Side-chain chemistry at an antibody interface with a GIY-YIG domain protein

The site on this GIY-YIG domain-containing protein from Pseudomonadota posed a mixed chemical problem. Aromatic and aliphatic side chains lay among acidic and basic ones, across helices, strands and loops, so a binder had to cover nonpolar surface while accommodating charges and exposed backbone. All structures, and all gains, losses and neutral effects, were computed rather than measured.

Target sequence: MQKQPCVYFLSSVNKNALYIGVTSNLKKRVWLHKSNAVNGFSKRYQTHELIYFELYSTMDLAIAREKQVKKWRRQWKNELVDTHNPEWLDLYLSL

Starting antibody Fv: VH: QVHLQQSGAELMKPGASVKISCKATGYTFTGYAMEWVKQRPGHGLEWLGEILPKIGIAHYNEKFKGKATFTTDTSSNTAYMQLSSLTSEDSAVYYCSRSRKLIPMDYWGQGTSVTVSS VL: DIVMTQATPSIPVTPGESVSISCRSNKSLTFGTGLTFLYWFLQRPGQSPRLLIFRASNRASGVPDRFSGSGSGTAFTLRISRVEAADVGIYFCLQSLERPPTFGAGTKLELK

Binder residues are marked HC (heavy chain) or LC (light chain) and numbered sequentially along each chain; unmarked residues belong to the target. Each step was compared with the reference, the best design up to that point.

1. HC p.Ile55Met + p.Lys101Met was predicted to make the antibody bind better, and became the reference. In CDR-H2, HC Met55 kept the contacts with Trp76 and Glu79, reached Gln75 and hydrogen-bonded to Glu79 through its backbone. In CDR-H3, HC Met101 gave up the lysine's bond to the Phe53 backbone but added Tyr52 and Leu91 to its packing against Phe53 and His84. These largely nonpolar neighbours plausibly suited an uncharged chain.

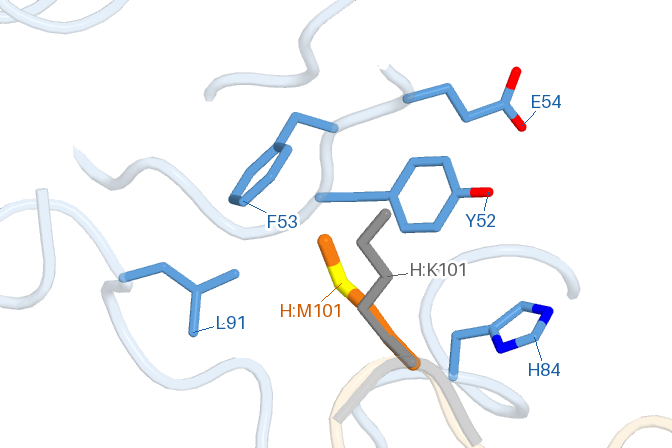
HC p.Lys101Met beside Tyr52, Phe53, His84 and Leu91, with the old side chain gray, the new one orange and target residues blue. Only one of the repeated predictions is pictured each time, with dashes for its possible hydrogen bonds; only those that persist from model to model count as bonds in the text.

2. Introducing HC p.Tyr32Phe + LC p.Lys27Arg produced no shift in predicted binding, and neither was kept. Either aromatic ring at HC 32 only grazed Thr83. LC Arg27 lost the lysine's hydrogen bond to Gln4, while LC Glu98 gained one to the Ser57 backbone.

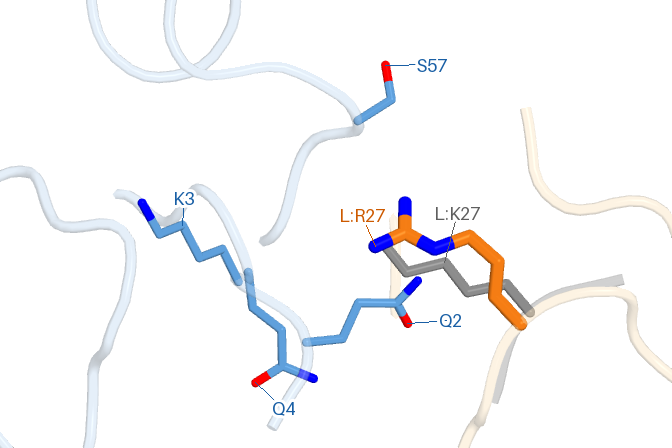
LC p.Lys27Arg near Gln2, Lys3, Gln4 and Ser57.

3. LC p.Thr33Asn was probably indistinguishable from the reference in modelled affinity and was set aside. This CDR-L1 position remained bonded to the Leu95 backbone, now through its own main chain instead of the threonine hydroxyl.

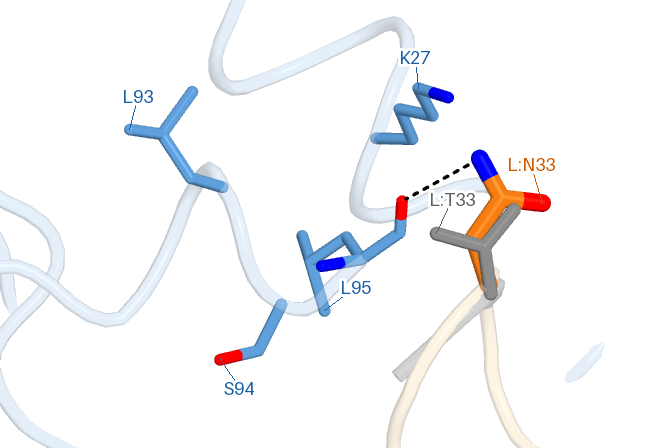
LC p.Thr33Asn near Leu93, Ser94 and Leu95.

4. With LC p.Gly34Trp, the modelled complex seemed just as tightly bound, and the reference stood. Where glycine had scarcely met Ser94, tryptophan packed against it and made hydrogen bonds to the Leu93 and Ser94 backbones. Why these additions brought no gain was unclear.

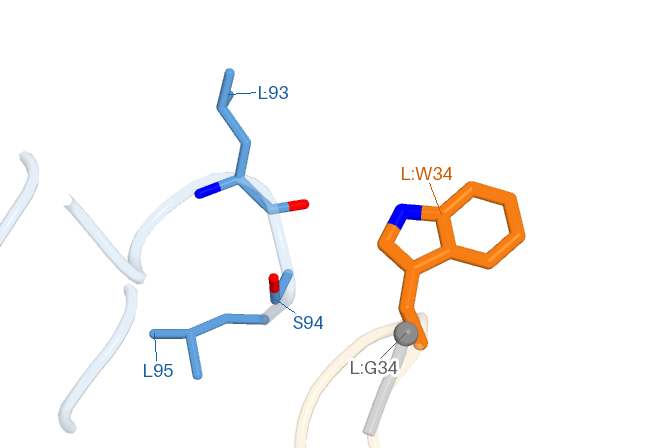
LC p.Gly34Trp beside Leu93, Ser94 and Leu95.

5. HC p.Glu50Asn + p.Met101Val + LC p.Gly32Met was expected to weaken binding greatly and was discarded. The shorter HC Asn50 lost the hydrogen bond to His84, and HC Val101 packed on His84 alone. LC Met32 reached Lys27 and Leu95, but the pose shifted and LC Phe37 left Phe53. Shortening the side chains around His84 was a plausible, though unisolated, cause.

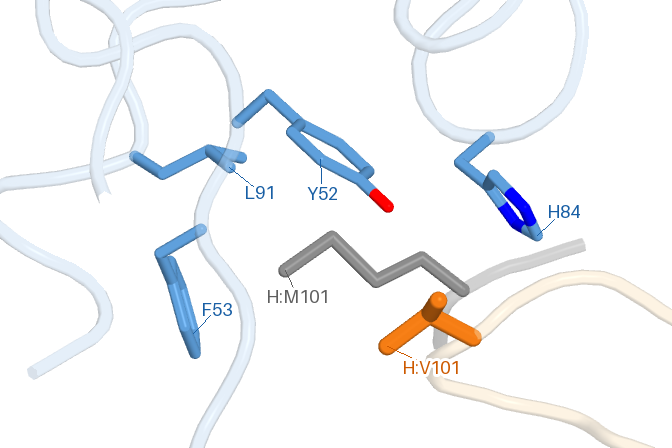
HC p.Met101Val with Tyr52, Phe53, His84 and Leu91.

6. HC p.Thr30Ala + p.Tyr32Leu + LC p.Arg99Gln made the antibody bind far worse in the prediction and was dropped. HC 30 and 32 remained marginal to Thr83, and LC Gln99 removed a positive charge near Arg65 but only brushed Leu55. Elsewhere, HC Leu52 lost Thr83 and HC Arg100 lost Pro86, hinting at an indirect effect on the heavy-chain loops.

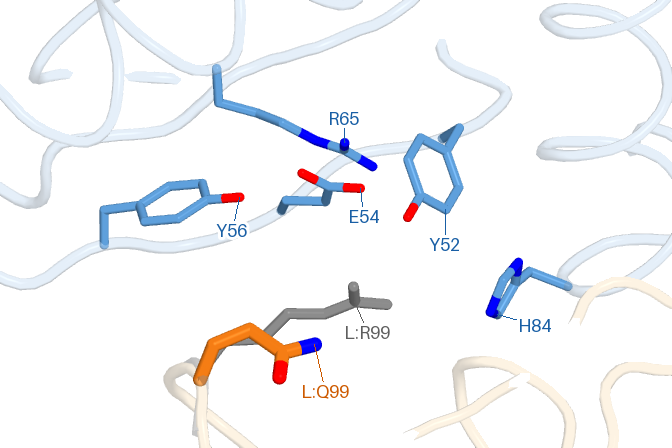
LC p.Arg99Gln near Glu54, Tyr56 and Arg65.

7. Introducing HC p.Ser99Thr + p.Met101Lys + LC p.Glu98Met brought a decline in predicted binding, so the reference stood. HC Thr99 made as little contact as serine. The restored HC Lys101 regained the Phe53 backbone bond but surrendered Tyr52 and Leu91. LC Met98 retained the glutamate's packing without its bond to Gln4, and a salt bridge from LC Arg99 to Glu54 did not rescue the combination.

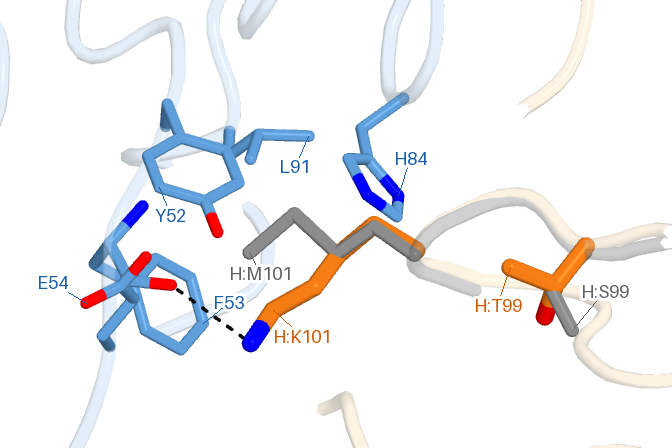
HC p.Met101Lys + p.Ser99Thr with Tyr52, Phe53, His84 and Leu91.

8. LC p.Thr33Asn + p.Glu98Gln + p.Arg99Met was probably tighter than the reference, as modelled, and replaced it. In CDR-L3, LC Gln98 lost the bond to Gln4 but still lay against Leu55, Tyr56 and Ser57. LC Met99 removed the like charge near Arg65, packed on Tyr56 and paired backbones with Leu55. LC Asn33 behaved as in step 3, where it had been neutral, so the CDR-L3 pair was the likelier source of the gain.

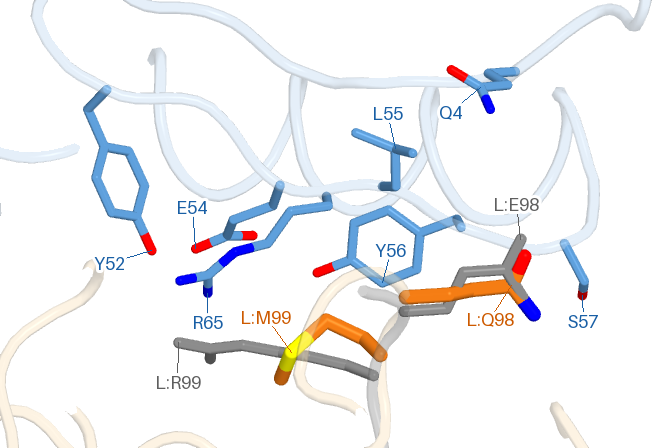
LC p.Glu98Gln + p.Arg99Met beside Leu55, Tyr56, Ser57 and Arg65.

9. With LC p.Gly32Phe, the modelled complex seemed more tightly bound, and this design became the reference. Glycine had hardly reached Leu95, whereas the ring packed against Leu26, Lys27 and Tyr92, presumably covering exposed nonpolar surface. Neighbouring contacts rearranged: LC Asn33 bonded to the Leu91 backbone, LC Leu35 met Leu95, and LC Phe31 left Gln4, Leu55 and Leu95.

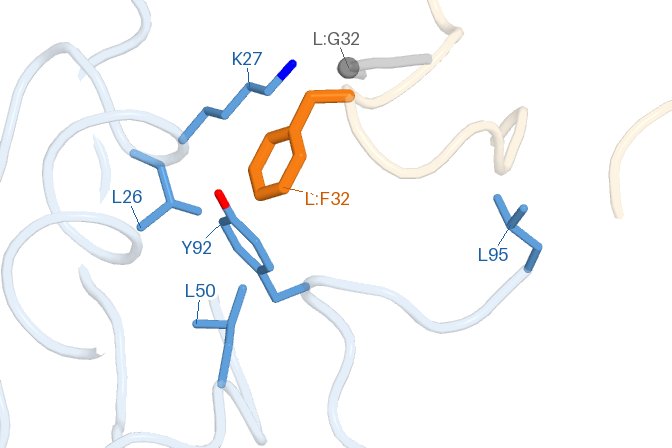
LC p.Gly32Phe among Leu26, Lys27 and Tyr92.

10. HC p.Glu50Gln + LC p.Phe32Val was expected to leave binding as it was and was not adopted. HC Gln50 preserved the hydrogen bond to His84, suggesting that length mattered there more than charge. LC Val32 touched only Lys27, but LC Phe31 gained Leu50 and Leu91, perhaps compensating for the missing ring.

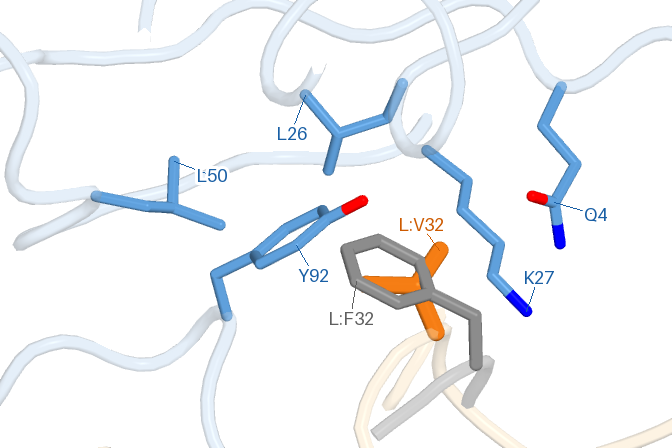
LC p.Phe32Val near Leu26, Lys27, Leu50 and Tyr92.

11. LC p.Leu35Ser made no difference to predicted binding and was not retained. Serine largely gave up the packing on Leu95, but HC Leu102 took up contact with that residue, which may have offset the loss.

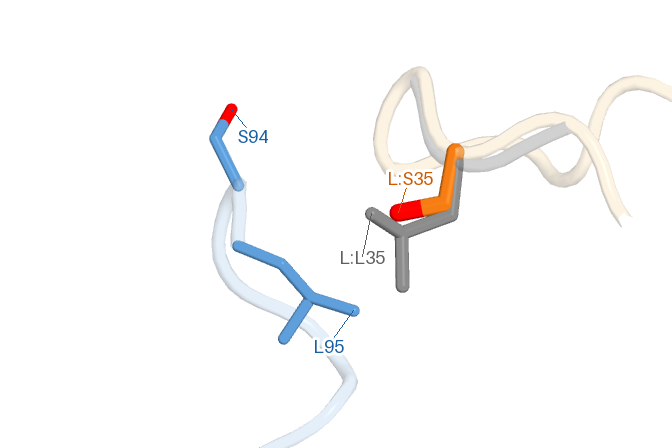
LC p.Leu35Ser beside Ser94 and Leu95.

12. Introducing HC p.Met55Ile gave no shift in computed affinity, and methionine stayed. Isoleucine still packed on Trp76 and Glu79, although the Gln75 contact and backbone bonds to Glu79 disappeared. This neutral reversion pointed to HC Met101 as the main contributor in step 1.

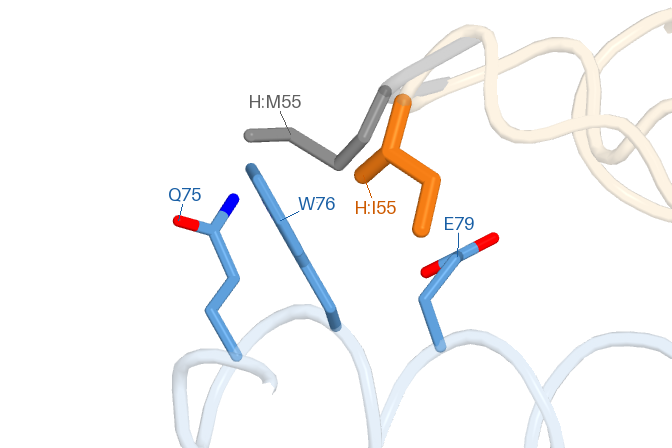
HC p.Met55Ile against Gln75, Trp76 and Glu79.

13. HC p.Met101Pro + LC p.Asn33Asp was probably far looser than the reference in the prediction and was rejected. No reliable pose emerged, so new contacts could not be read. Proline lacks both methionine's reach and a backbone NH for bonding to His84, while aspartate lacks the amide donor with which LC Asn33 could engage the Leu91 backbone. Either might have been responsible.

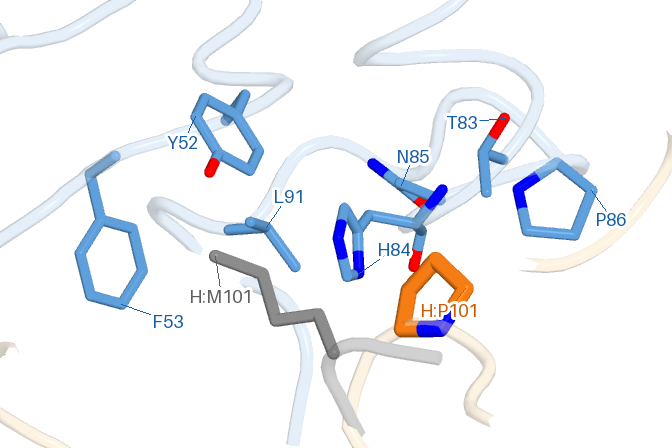
HC p.Met101Pro overlaid on the reference pose, with Tyr52, Phe53, His84 and Leu91.

14. With HC p.Tyr32Met + p.Leu52Asp + LC p.Lys27Arg, the modelled complex seemed much more loosely bound, and the reference stood. The antibody could not be placed with confidence. HC Tyr32 and LC Lys27 had made little contact, but HC Leu52 had packed on Glu79, Leu80 and Thr83. Aspartate there would plausibly sacrifice that packing and repel Glu79.

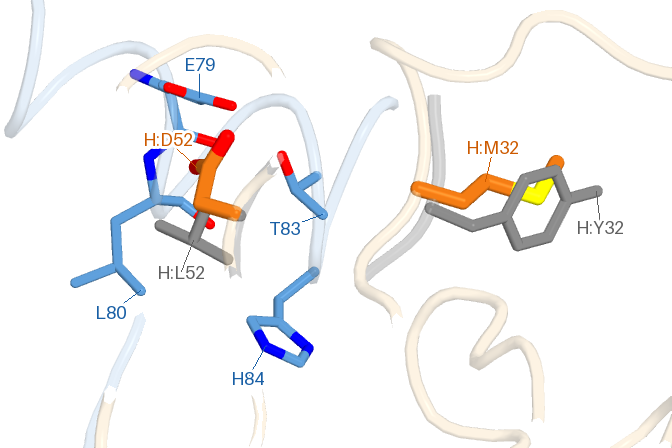
HC p.Leu52Asp + p.Tyr32Met overlaid on the reference pose, with Glu79, Leu80 and Thr83.

15. LC p.Leu35Gln was expected to leave binding unchanged and was not carried forward. Glutamine packed on Leu95 as leucine had, and HC Leu102 again joined in. Like serine before it, this suggested a position tolerant of polar residues.

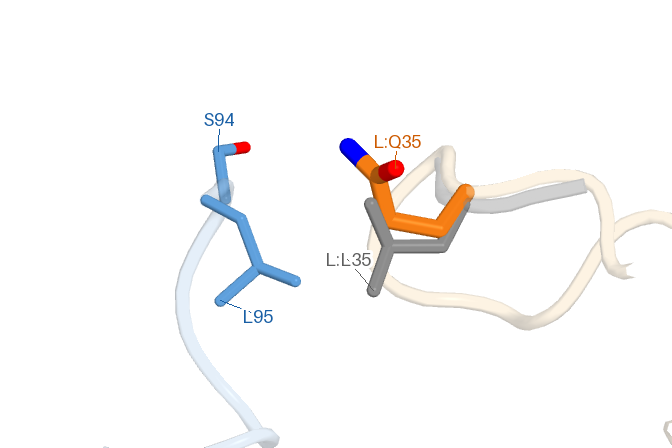
LC p.Leu35Gln beside Ser94 and Leu95.

16. LC p.Asn33Leu was predicted to make the antibody bind worse and was discarded. Leucine packed on Tyr92 and Leu93 and bonded to Ser94 through its main chain, but the hydrogen bond to the Leu91 backbone was lost. Since threonine and asparagine had performed alike, this stretch of target backbone appeared to prefer a small polar partner.

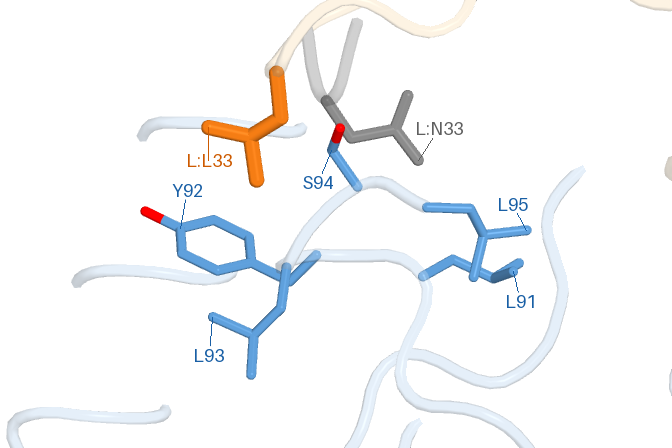
LC p.Asn33Leu beside Leu91, Tyr92, Leu93 and Ser94.

17. Introducing HC p.Tyr32Leu + p.Leu52Arg + p.Arg100Glu caused a steep decline in predicted binding, with no dependable pose, and none was kept. The substitutions again put a charge in place of HC Leu52 and reversed that of HC Arg100, which had packed on Pro86. As in steps 6 and 14, HC 32 also lost its aromatic ring, so a role in supporting the loops could not be excluded.

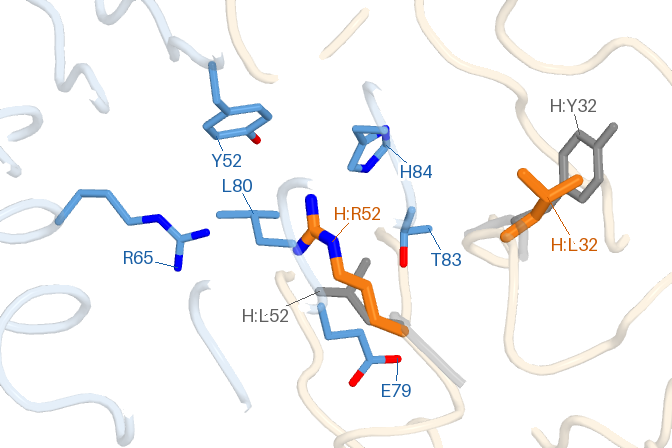
HC p.Leu52Arg + p.Tyr32Leu overlaid on the reference pose, with Glu79, Leu80, Thr83 and His84.

18. HC p.Met55Leu was probably indistinguishable from the reference in computed affinity, and methionine remained. Leucine reproduced the packing on Gln75, Trp76 and Glu79 and the backbone bond to Glu79, consistent with this helix accepting several aliphatic shapes.

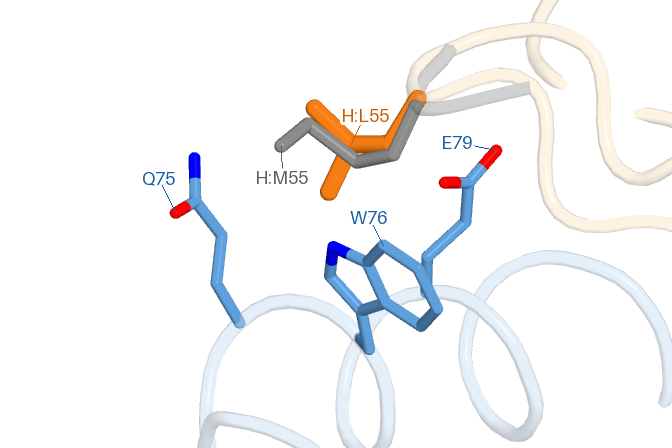
HC p.Met55Leu against Gln75, Trp76 and Glu79.

The best design overall was that of step 9, carrying HC p.Ile55Met + p.Lys101Met and LC p.Gly32Phe + p.Thr33Asn + p.Glu98Gln + p.Arg99Met. It was predicted to bind far better than the starting antibody, with a confidently modelled interface.

Final sequence: VH: QVHLQQSGAELMKPGASVKISCKATGYTFTGYAMEWVKQRPGHGLEWLGEILPKMGIAHYNEKFKGKATFTTDTSSNTAYMQLSSLTSEDSAVYYCSRSRMLIPMDYWGQGTSVTVSS VL: DIVMTQATPSIPVTPGESVSISCRSNKSLTFFNGLTFLYWFLQRPGQSPRLLIFRASNRASGVPDRFSGSGSGTAFTLRISRVEAADVGIYFCLQSLQMPPTFGAGTKLELK

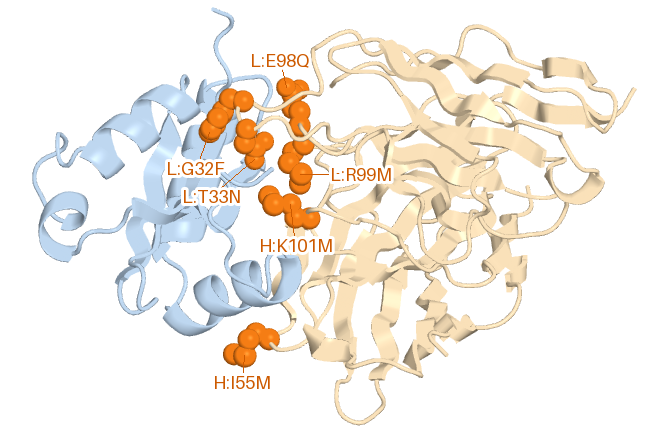
The whole final complex, with the target pale blue, the binder pale orange and side chains that differ from the start as orange spheres.

The predictions favoured a long, uncharged side chain at HC 101, packed among Tyr52, Phe53, His84 and Leu91 with its backbone free to hydrogen-bond, and glutamate or glutamine at HC 50 to reach His84. The helix bearing Trp76 and Glu79 was matched by leucine at HC 52 and methionine, isoleucine or leucine at HC 55. On the light chain, the models favoured a hydrophobic residue at LC 32, with phenylalanine the best supported, a small neutral polar one at LC 33, and glutamine with methionine at LC 98 and 99 along Leu55 to Ser57. LC 34 and 35 were tolerant but offered no gain.

The clearest thing to avoid was leucine at LC 33. Charge at HC 52, lysine, valine or proline at HC 101, asparagine at HC 50 and loss of the ring at HC 32 were also disfavoured, although only in combination with other substitutions.